A lysine on a surface loop of the bacterial XisI protein stands out in a binding site otherwise rich in acidic side chains. The binder examined against this target is an antibody Fv. Nothing here is measured: all structures and all effects on binding are computed predictions.

Target sequence: MDKLNQYQTIIQDLLLEHAKTKPAYGDIEVDVSFDAERHHYQIWHTGWLQKRWVHHCPMHFTIRNNKIWLLANSTEYDLAQELVEQGVPKQDIVLGFHPSYMRELSDYAVG

Starting design: VH: EVQLQQSGPELEKPGASVKISCKASGYTFTGYRMNWVKQSNGKSLEWIGNIGPHFGRTSYNQKFKGRATLTVDKSSSTAYMQLKSLTSEDSAVYYCARRAPKSSVLAYWGQGTTLTVSS VL: DIQMTQSPASLSASVGETVTITCRASKNIVKYLAWYQQKQGKSPQLLVYNAKILAEGVPSRFSGSGSGTQFSLKINSLQPEDFGSYYCQHDYMAPWTFGGGTKLEIK

Here is the predicted structure of the unmutated complex.
Amino acid sequence: MDKLNQYQTIIQDLLLEHAKTKPAYGDIEVDVSFDAERHHYQIWHTGWLQKRWVHHCPMHFTIRNNKIWLLANSTEYDLAQELVEQGVPKQDIVLGFHPSYMRELSDYAVG
Amino acid sequence: EVQLQQSGPELEKPGASVKISCKASGYTFTGYRMNWVKQSNGKSLEWIGNIGPHFGRTSYNQKFKGRATLTVDKSSSTAYMQLKSLTSEDSAVYYCARRAPKSSVLAYWGQGTTLTVSS
Amino acid sequence: DIQMTQSPASLSASVGETVTITCRASKNIVKYLAWYQQKQGKSPQLLVYNAKILAEGVPSRFSGSGSGTQFSLKINSLQPEDFGSYYCQHDYMAPWTFGGGTKLEIK
């Protein structure tokens, strides 16, 4: 079984589920952006909140060396645990938004 | 304080259907998936599956796929497990359980619901 | 699926003794092993996670050890409240599987 294809499917399904929820306020669009060639998987919020332009990526995954790197999570969801619950081993998950010394203290891989 | 309160004991006949509830309190219900565990003969523990309370997305242990149906009601912070076409092999104690905040270990358990299936 | 083989299935011991329960995983689970205690008629309670870390409130007479595929739970100086059943479980990846349990009985 190709880990890359498996992890891609898990990430895409996860982000599509989360994209079903729109922000409570504003005229905000929620879009997914999947680059399967470069392995970048993102949710984007774009639009107007009153008079402020919103352009924000609350969730961003990449795949590097058969590991899932969580590059952005500005939400309350524990996205890394959601991957584990979908069958991704903890040693194949990297909290990429943390420096290496913090990753050494986590329940996940350093790199 | 995290609490998981399960529905009471069930006595059923083969072929019947049962729905066990698990009411959660003391945490943000939509922040954690609800897990279900079967304990047979007072000994064997098996993870049945879990359900995400936000979207109702399920993950099942392959051994239980097609046997159990997991659902949630976000408005009442309650998770449910339904078993249909009961047989004597379904007699067991069923637990709901939630993971620890930073780990997938099951730190919070309901009190268990005993299901007895007999003719 | 990762199979967890726990031994012994049952064990008799006296208060004050030291006992060891073992758990073997069918593949390398690194450190991702938990131990639960279950007293008669109660739900399981977490004792140890990540192989060696005691859960909050667990007495220091309990200790976990091991990594990879071989793990142990040691209970020093058994107390009356320690009798019951013990289970290992991996939390490396779903599905989470349990060992077959060890019933610890008073001699």

Numbering is sequential along each chain and follows no antibody scheme. Binder residues carry the prefix VH or VL, and unprefixed residues belong to the target. In the starting model, VL gathers around the target's Lys90, Gln91 and Asp107, while VH meets Glu17, His18 and the stretch from Tyr77 to Glu85. Each round applies a script-chosen mutation to the template, meaning the best design so far.

## Round 1: VL Tyr32Leu

Leucine replaces a CDR-L1 tyrosine that lies against Lys90, Gln91 and Asp107 and hydrogen-bonds to Gln91 and the Asp107 backbone. Binding with VL Tyr32Leu is predicted to worsen, and the template stands. The variant has no reliable pose, but leucine presumably cannot substitute for a broad ring and its hydroxyl.

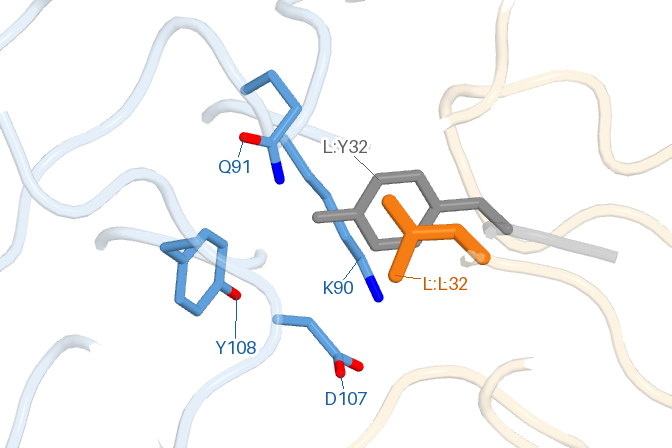
VL Tyr32Leu, with the old side chain in gray, the new one in orange, and target Lys90, Gln91, Asp107 and Tyr108 in blue. Dashes in these pictures mark polar contacts in a single prediction; the text goes by what most predictions agree on, which may be fewer bonds.

## Round 2: VL Asp91Ser

VL Asp91, in CDR-L3, forms a salt bridge with Lys90 while lying near the like-charged Asp107. The computed call for serine is worse, so aspartate stays. The complex cannot be modelled with confidence; losing the salt bridge probably costs more than relieving the repulsion gains.

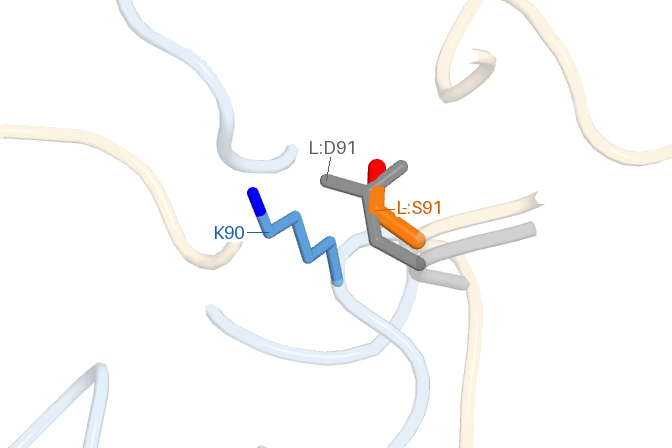
VL Asp91Ser beside target Lys90.

## Round 3: VL Ala94Val

VL Ala94, also in CDR-L3, only grazes Val84, Glu85 and Gly87. The predicted binding outlook for valine is positive, and this variant becomes the template. Valine touches the same residues just as lightly, and VL Trp96 loses its packing against Glu85. A branched side chain might steady the loop, but the contacts do not explain the gain.

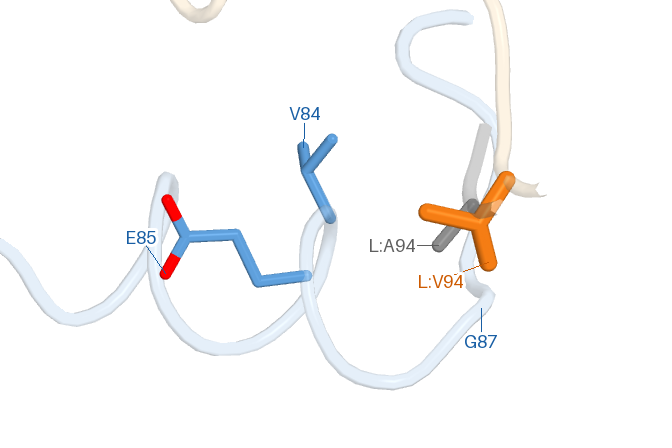
VL Ala94Val with target Val84, Glu85 and Gly87.

## Round 4: VH Arg57Leu

This mutation replaces a CDR-H2 arginine in marginal contact with Asp13, Glu17 and Gln86. Modelled binding with VH Arg57Leu worsens, and arginine is retained. Leucine does rest against Glu17, but a positive charge probably serves this acidic surface better, even with little direct contact.

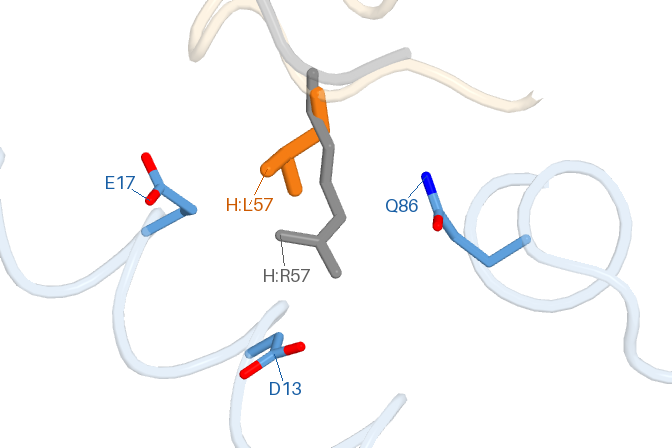
VH Arg57Leu near target Asp13, Glu17 and Gln86.

## Round 5: VL Tyr32Asp

In the current template, VL Tyr32 lies against Lys90 and Asp107 and keeps its hydrogen bonds to Gln91 and the Asp107 backbone. The predicted call for aspartate is far worse, and the mutation is dropped. No dependable pose emerges. The likely penalty is twofold, since the ring disappears and a negative charge arrives near Asp107.

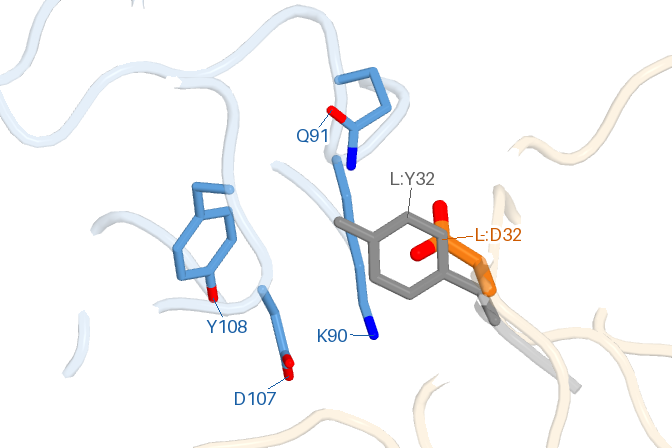
VL Tyr32Asp with target Lys90, Gln91, Asp107 and Tyr108.

## Round 6: VL Tyr32Arg

Arginine replaces the same tyrosine, with its contacts to Lys90, Gln91 and Asp107. The computed binding outlook is strongly negative, so tyrosine stays. The binder's placement is again uncertain. Arginine could in principle pair with Asp107, but it may be repelled by Lys90. Since aliphatic, acidic and basic replacements all lose, the position seems to depend on tyrosine's shape and hydrogen bonding.

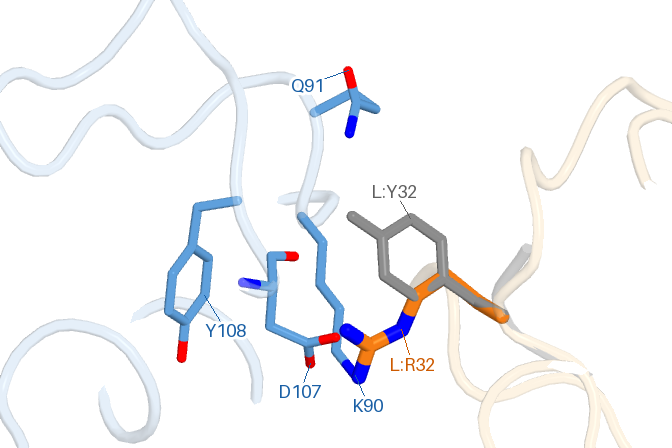
VL Tyr32Arg overlaid on the earlier design's pose, with target Lys90, Gln91, Asp107 and Tyr108.

## Round 7: VL Asp91Asn

VL Asp91 holds Lys90 through both a salt bridge and a hydrogen bond from its own backbone. Binding with asparagine is expected to worsen, and the template is unchanged. The Fv adopts a different pose, in which the backbone of VL Asn91 bonds to Gln81. Asparagine nearly matches aspartate in size, which points to charge as the feature that secures Lys90.

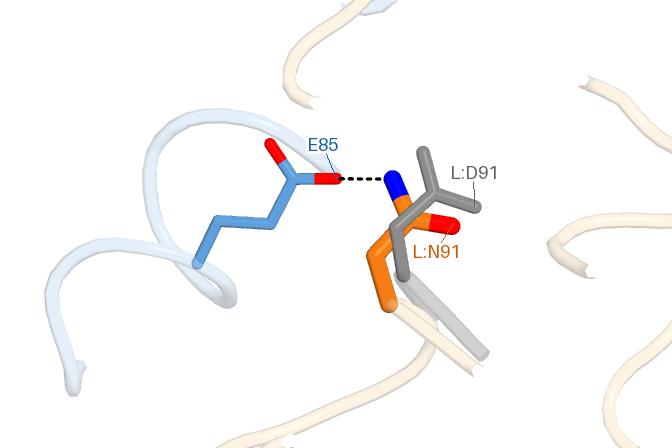
VL Asp91Asn near target Glu85, with the old binder superimposed on the new pose.

## Round 8: VL Tyr92Ile

VL Tyr92, in CDR-L3, rests on Pro89 and Gln91 and shares a backbone-to-backbone hydrogen bond with Lys90. The predicted call for isoleucine is no real difference, and it is not carried forward. Isoleucine keeps the Pro89 contact and the backbone bond, but no longer packs against Gln91, and VL Tyr32 loses its hydrogen bond to that residue. In exchange, VH Ser104 bonds to Gln81, VL Met93 meets Gly87, and the backbones of VL Val94 and target Val84 pair. These changes appear to cancel.

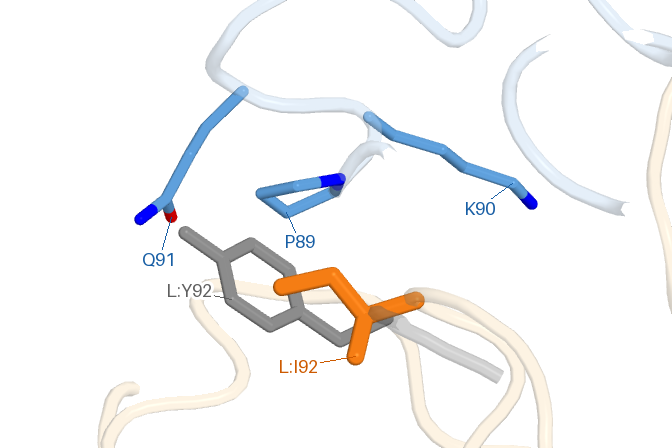
VL Tyr92Ile alongside target Pro89, Lys90 and Gln91.

## Round 9: VH Phe55Ser

VH Phe55, in CDR-H2, leans on Glu17 and His18 in a target helix. The modelled binding outlook for serine is strongly negative, and phenylalanine remains. There is no trustworthy pose to inspect, but a small polar side chain probably leaves uncovered the helical surface that the ring buries.

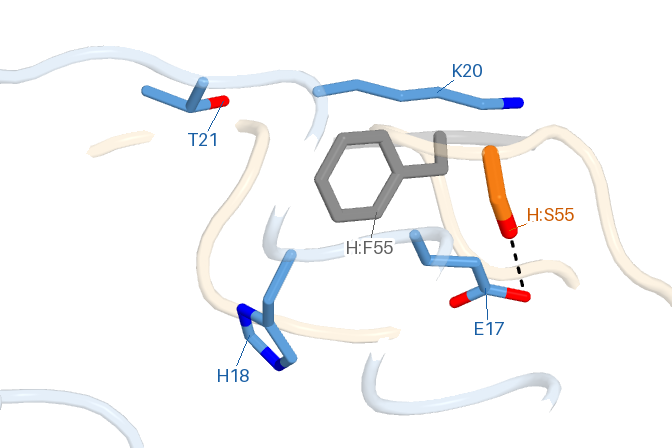
VH Phe55Ser with target Glu17, His18, Lys20 and Thr21.

## Round 10: VH Gly52Asp

Aspartate replaces a CDR-H2 glycine that has no consistent contact with the target. Predicted binding with VH Gly52Asp improves greatly, and the mutation joins VL Ala94Val in the template. The new carboxylate sits near Glu82, a normally unfavorable pairing, so the contacts seen here do not account for the result. One possibility is that aspartate restrains the loop or orients nearby VH arginines.

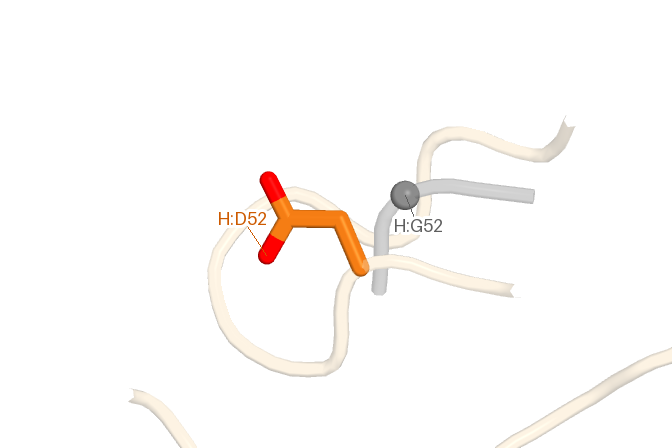
VH Gly52Asp, with no target residue near enough to be drawn.

## Round 11: VL Tyr92Pro

Proline replaces the tyrosine that covers Pro89 and Gln91 and pairs its backbone with that of Lys90. The computed call is far worse, and the template stands. Modelling yields no convincing pose. Proline constrains the main chain and lacks an amide hydrogen, so, given that isoleucine is tolerated, disrupted backbone pairing is the likely cause.

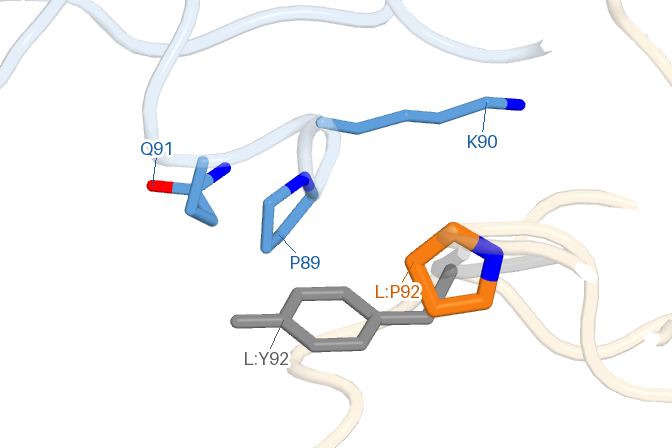
VL Tyr92Pro placed on the earlier design's pose, with target Pro89, Lys90 and Gln91.

## Round 12: VH Arg57Tyr

In the present template, VH Arg57 forms a salt bridge with Glu82. The predicted binding outlook for tyrosine is negative, so arginine stays. Tyrosine both touches and hydrogen-bonds to Glu17, but the salt bridge is gone. As with leucine, added neutral contact seems a poor trade for positive charge.

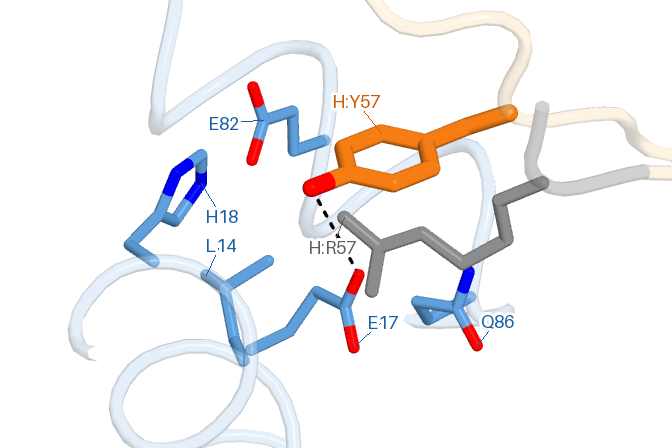
VH Arg57Tyr among target Leu14, Glu17, His18, Glu82 and Gln86.

## Round 13: VL Asp91Trp

VL Asp91 still makes its salt bridge and backbone hydrogen bond to Lys90, close to Asp107. Binding with tryptophan is predicted to worsen sharply, and the mutation is discarded. The pose is unresolved. Tryptophan removes the charge, as serine and asparagine do, and its bulk may also crowd the lysine.

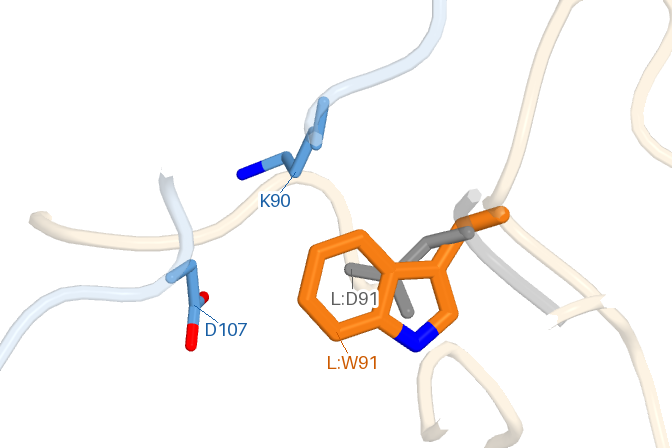
VL Asp91Trp beside target Lys90 and Asp107.

## Round 14: VL Trp96Tyr

VL Trp96, late in CDR-L3, sits against Val84. The computed call for tyrosine is better, and the mutation enters the template. Tyrosine keeps the Val84 contact and adds both packing and a hydrogen bond with Glu85, while VH Arg57 gains a salt bridge to Glu17. A smaller ring tipped with a hydroxyl plausibly suits a spot where a hydrophobic residue adjoins a carboxylate.

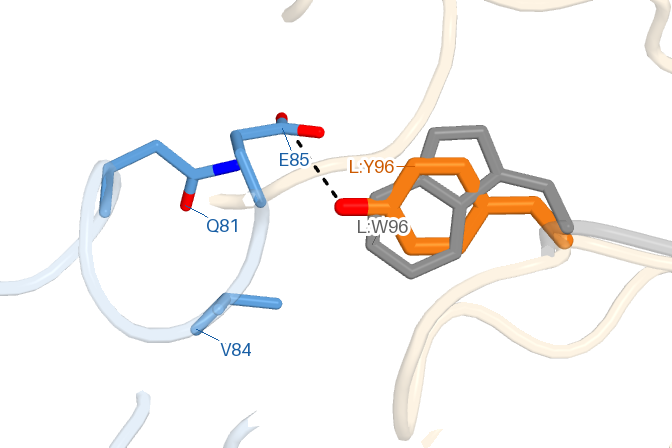
VL Trp96Tyr with target Gln81, Val84 and Glu85.

## Round 15: VH Ser103Asn

VH Ser103, in CDR-H3, brushes Gln81, Lys90 and Asp107. The predicted binding outlook for asparagine is neutral, and serine is kept. Asparagine makes only glancing contact with Lys90 and Asp107, and VL Lys31 loses a hydrogen bond to the Ser106 backbone. The position appears to contribute little.

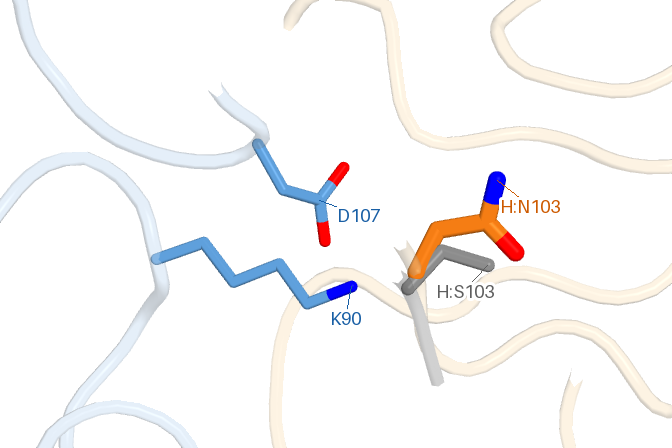
VH Ser103Asn near target Lys90 and Asp107.

## Round 16: VH Ser104Glu

The adjacent VH Ser104 hydrogen-bonds to Gln81 and Lys90. Modelled binding with glutamate worsens greatly, leaving the template as it is. Glutamate keeps the Gln81 bond and forms a salt bridge with Lys90, but it also approaches Glu85 and Asp107. Although VH Ser59 gains packing and a hydrogen bond at Glu85, VH Arg33 loses its salt bridge to Glu82, VH Asp52 its hydrogen bond to Tyr77, and VH Phe55 its contact with Glu17. Repulsion and extra length probably shift VH enough to outweigh the new ion pair.

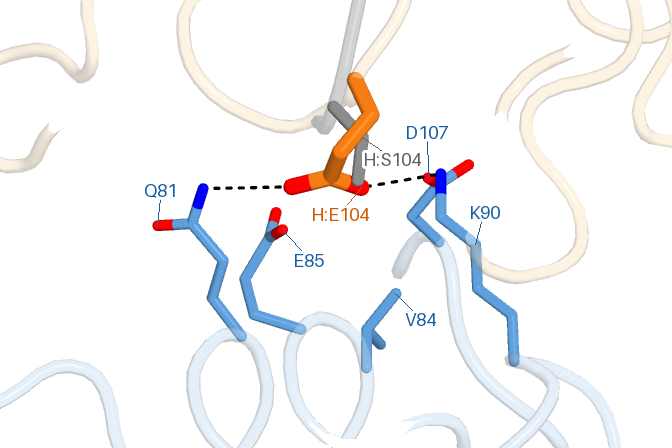
VH Ser104Glu amid target Gln81, Val84, Glu85, Lys90 and Asp107.

## Round 17: VH Ser103Thr

Threonine adds a methyl group to the serine that skims Gln81, Lys90 and Asp107. The predicted call is no appreciable difference, and the template keeps serine. Threonine settles against Asp107, but this contact seems too peripheral to matter, in line with the asparagine result.

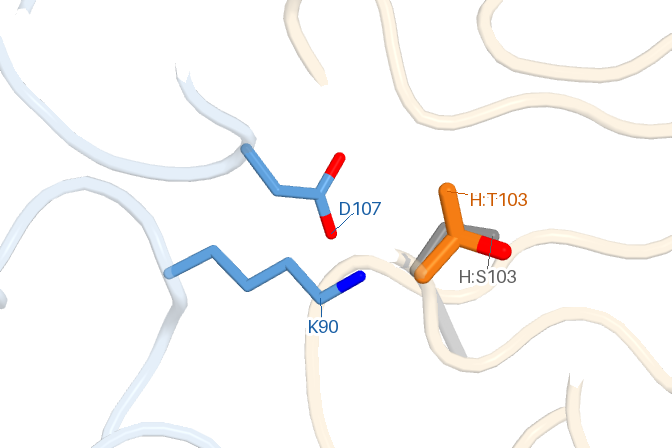
VH Ser103Thr with target Lys90 and Asp107.

## Round 18: VL Tyr96Leu

VL Tyr96 covers Val84 and Glu85 and hydrogen-bonds to the latter. The computed binding outlook for leucine is strongly negative, so tyrosine remains. Leucine makes no persistent target contact. As in round 16, VH Ser59 gains contacts with Glu85, while VH Arg33, VH Asp52 and VH Phe55 lose the same interactions with Glu82, Tyr77 and Glu17. Both tryptophan and tyrosine reach Val84, suggesting that an aromatic ring here helps seat the whole Fv.

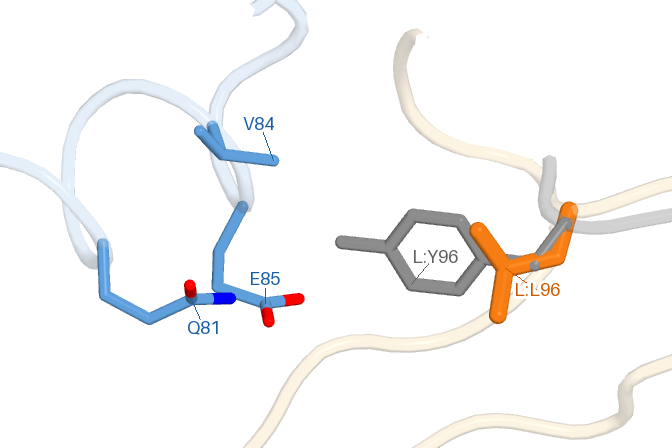
VL Tyr96Leu near target Gln81, Val84 and Glu85.

## The resulting design

The best design is the template from round 14, VH Gly52Asp + VL Ala94Val + VL Trp96Tyr. It is predicted to bind far better than the starting design, and its interface is modelled with confidence.

Final sequence: VH: EVQLQQSGPELEKPGASVKISCKASGYTFTGYRMNWVKQSNGKSLEWIGNIDPHFGRTSYNQKFKGRATLTVDKSSSTAYMQLKSLTSEDSAVYYCARRAPKSSVLAYWGQGTTLTVSS VL: DIQMTQSPASLSASVGETVTITCRASKNIVKYLAWYQQKQGKSPQLLVYNAKILAEGVPSRFSGSGSGTQFSLKINSLQPEDFGSYYCQHDYMVPYTFGGGTKLEIK

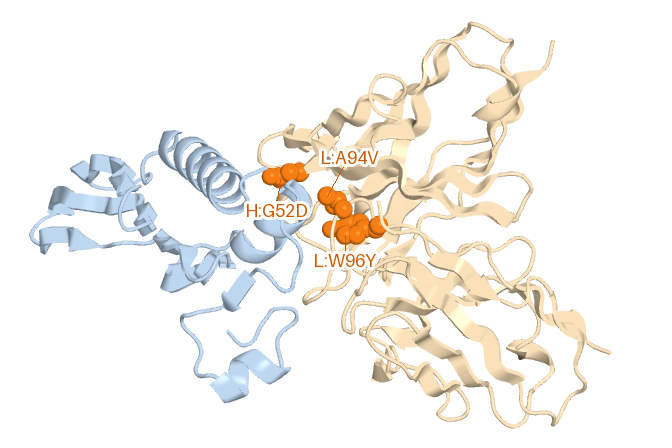
The whole final complex, with the target in pale blue, the binder in pale orange, and side chains that differ from the start as orange spheres.

## What the target asks of a binder

Around Lys90, the predictions favor an aspartate at VL 91 for the salt bridge, a tyrosine at VL 32 that also engages Gln91 and Asp107, and a small hydrogen-bonding serine at VH 104. VL 92 accepts tyrosine or isoleucine, both of which preserve backbone pairing with the lysine. VH 103 is similarly indifferent among the small polar residues tried.

Along the target helices, the models favor aromatic rings supported by positive charge. VH Phe55 covers Glu17, His18 and Tyr77, and VL Tyr96 spans Val84 and Glu85. VH Arg57 pairs with Glu17, while VH Arg33 and VH Arg99, neither tested by mutation, pair with Glu82 and Asp78. Aspartate at VH 52 and valine at VL 94 are also favored. In the final model the former hydrogen-bonds to Tyr77 and the latter lies against Glu85, although neither interaction is established when the mutation first appears.

The predictions argue against removing the rings at VH 55, VL 32 or VL 96, neutralizing VL 91 or VH 57, and placing proline at VL 92. They also disfavor glutamate at VH 104, where an acid that reaches Lys90 meets the target's own carboxylates as well.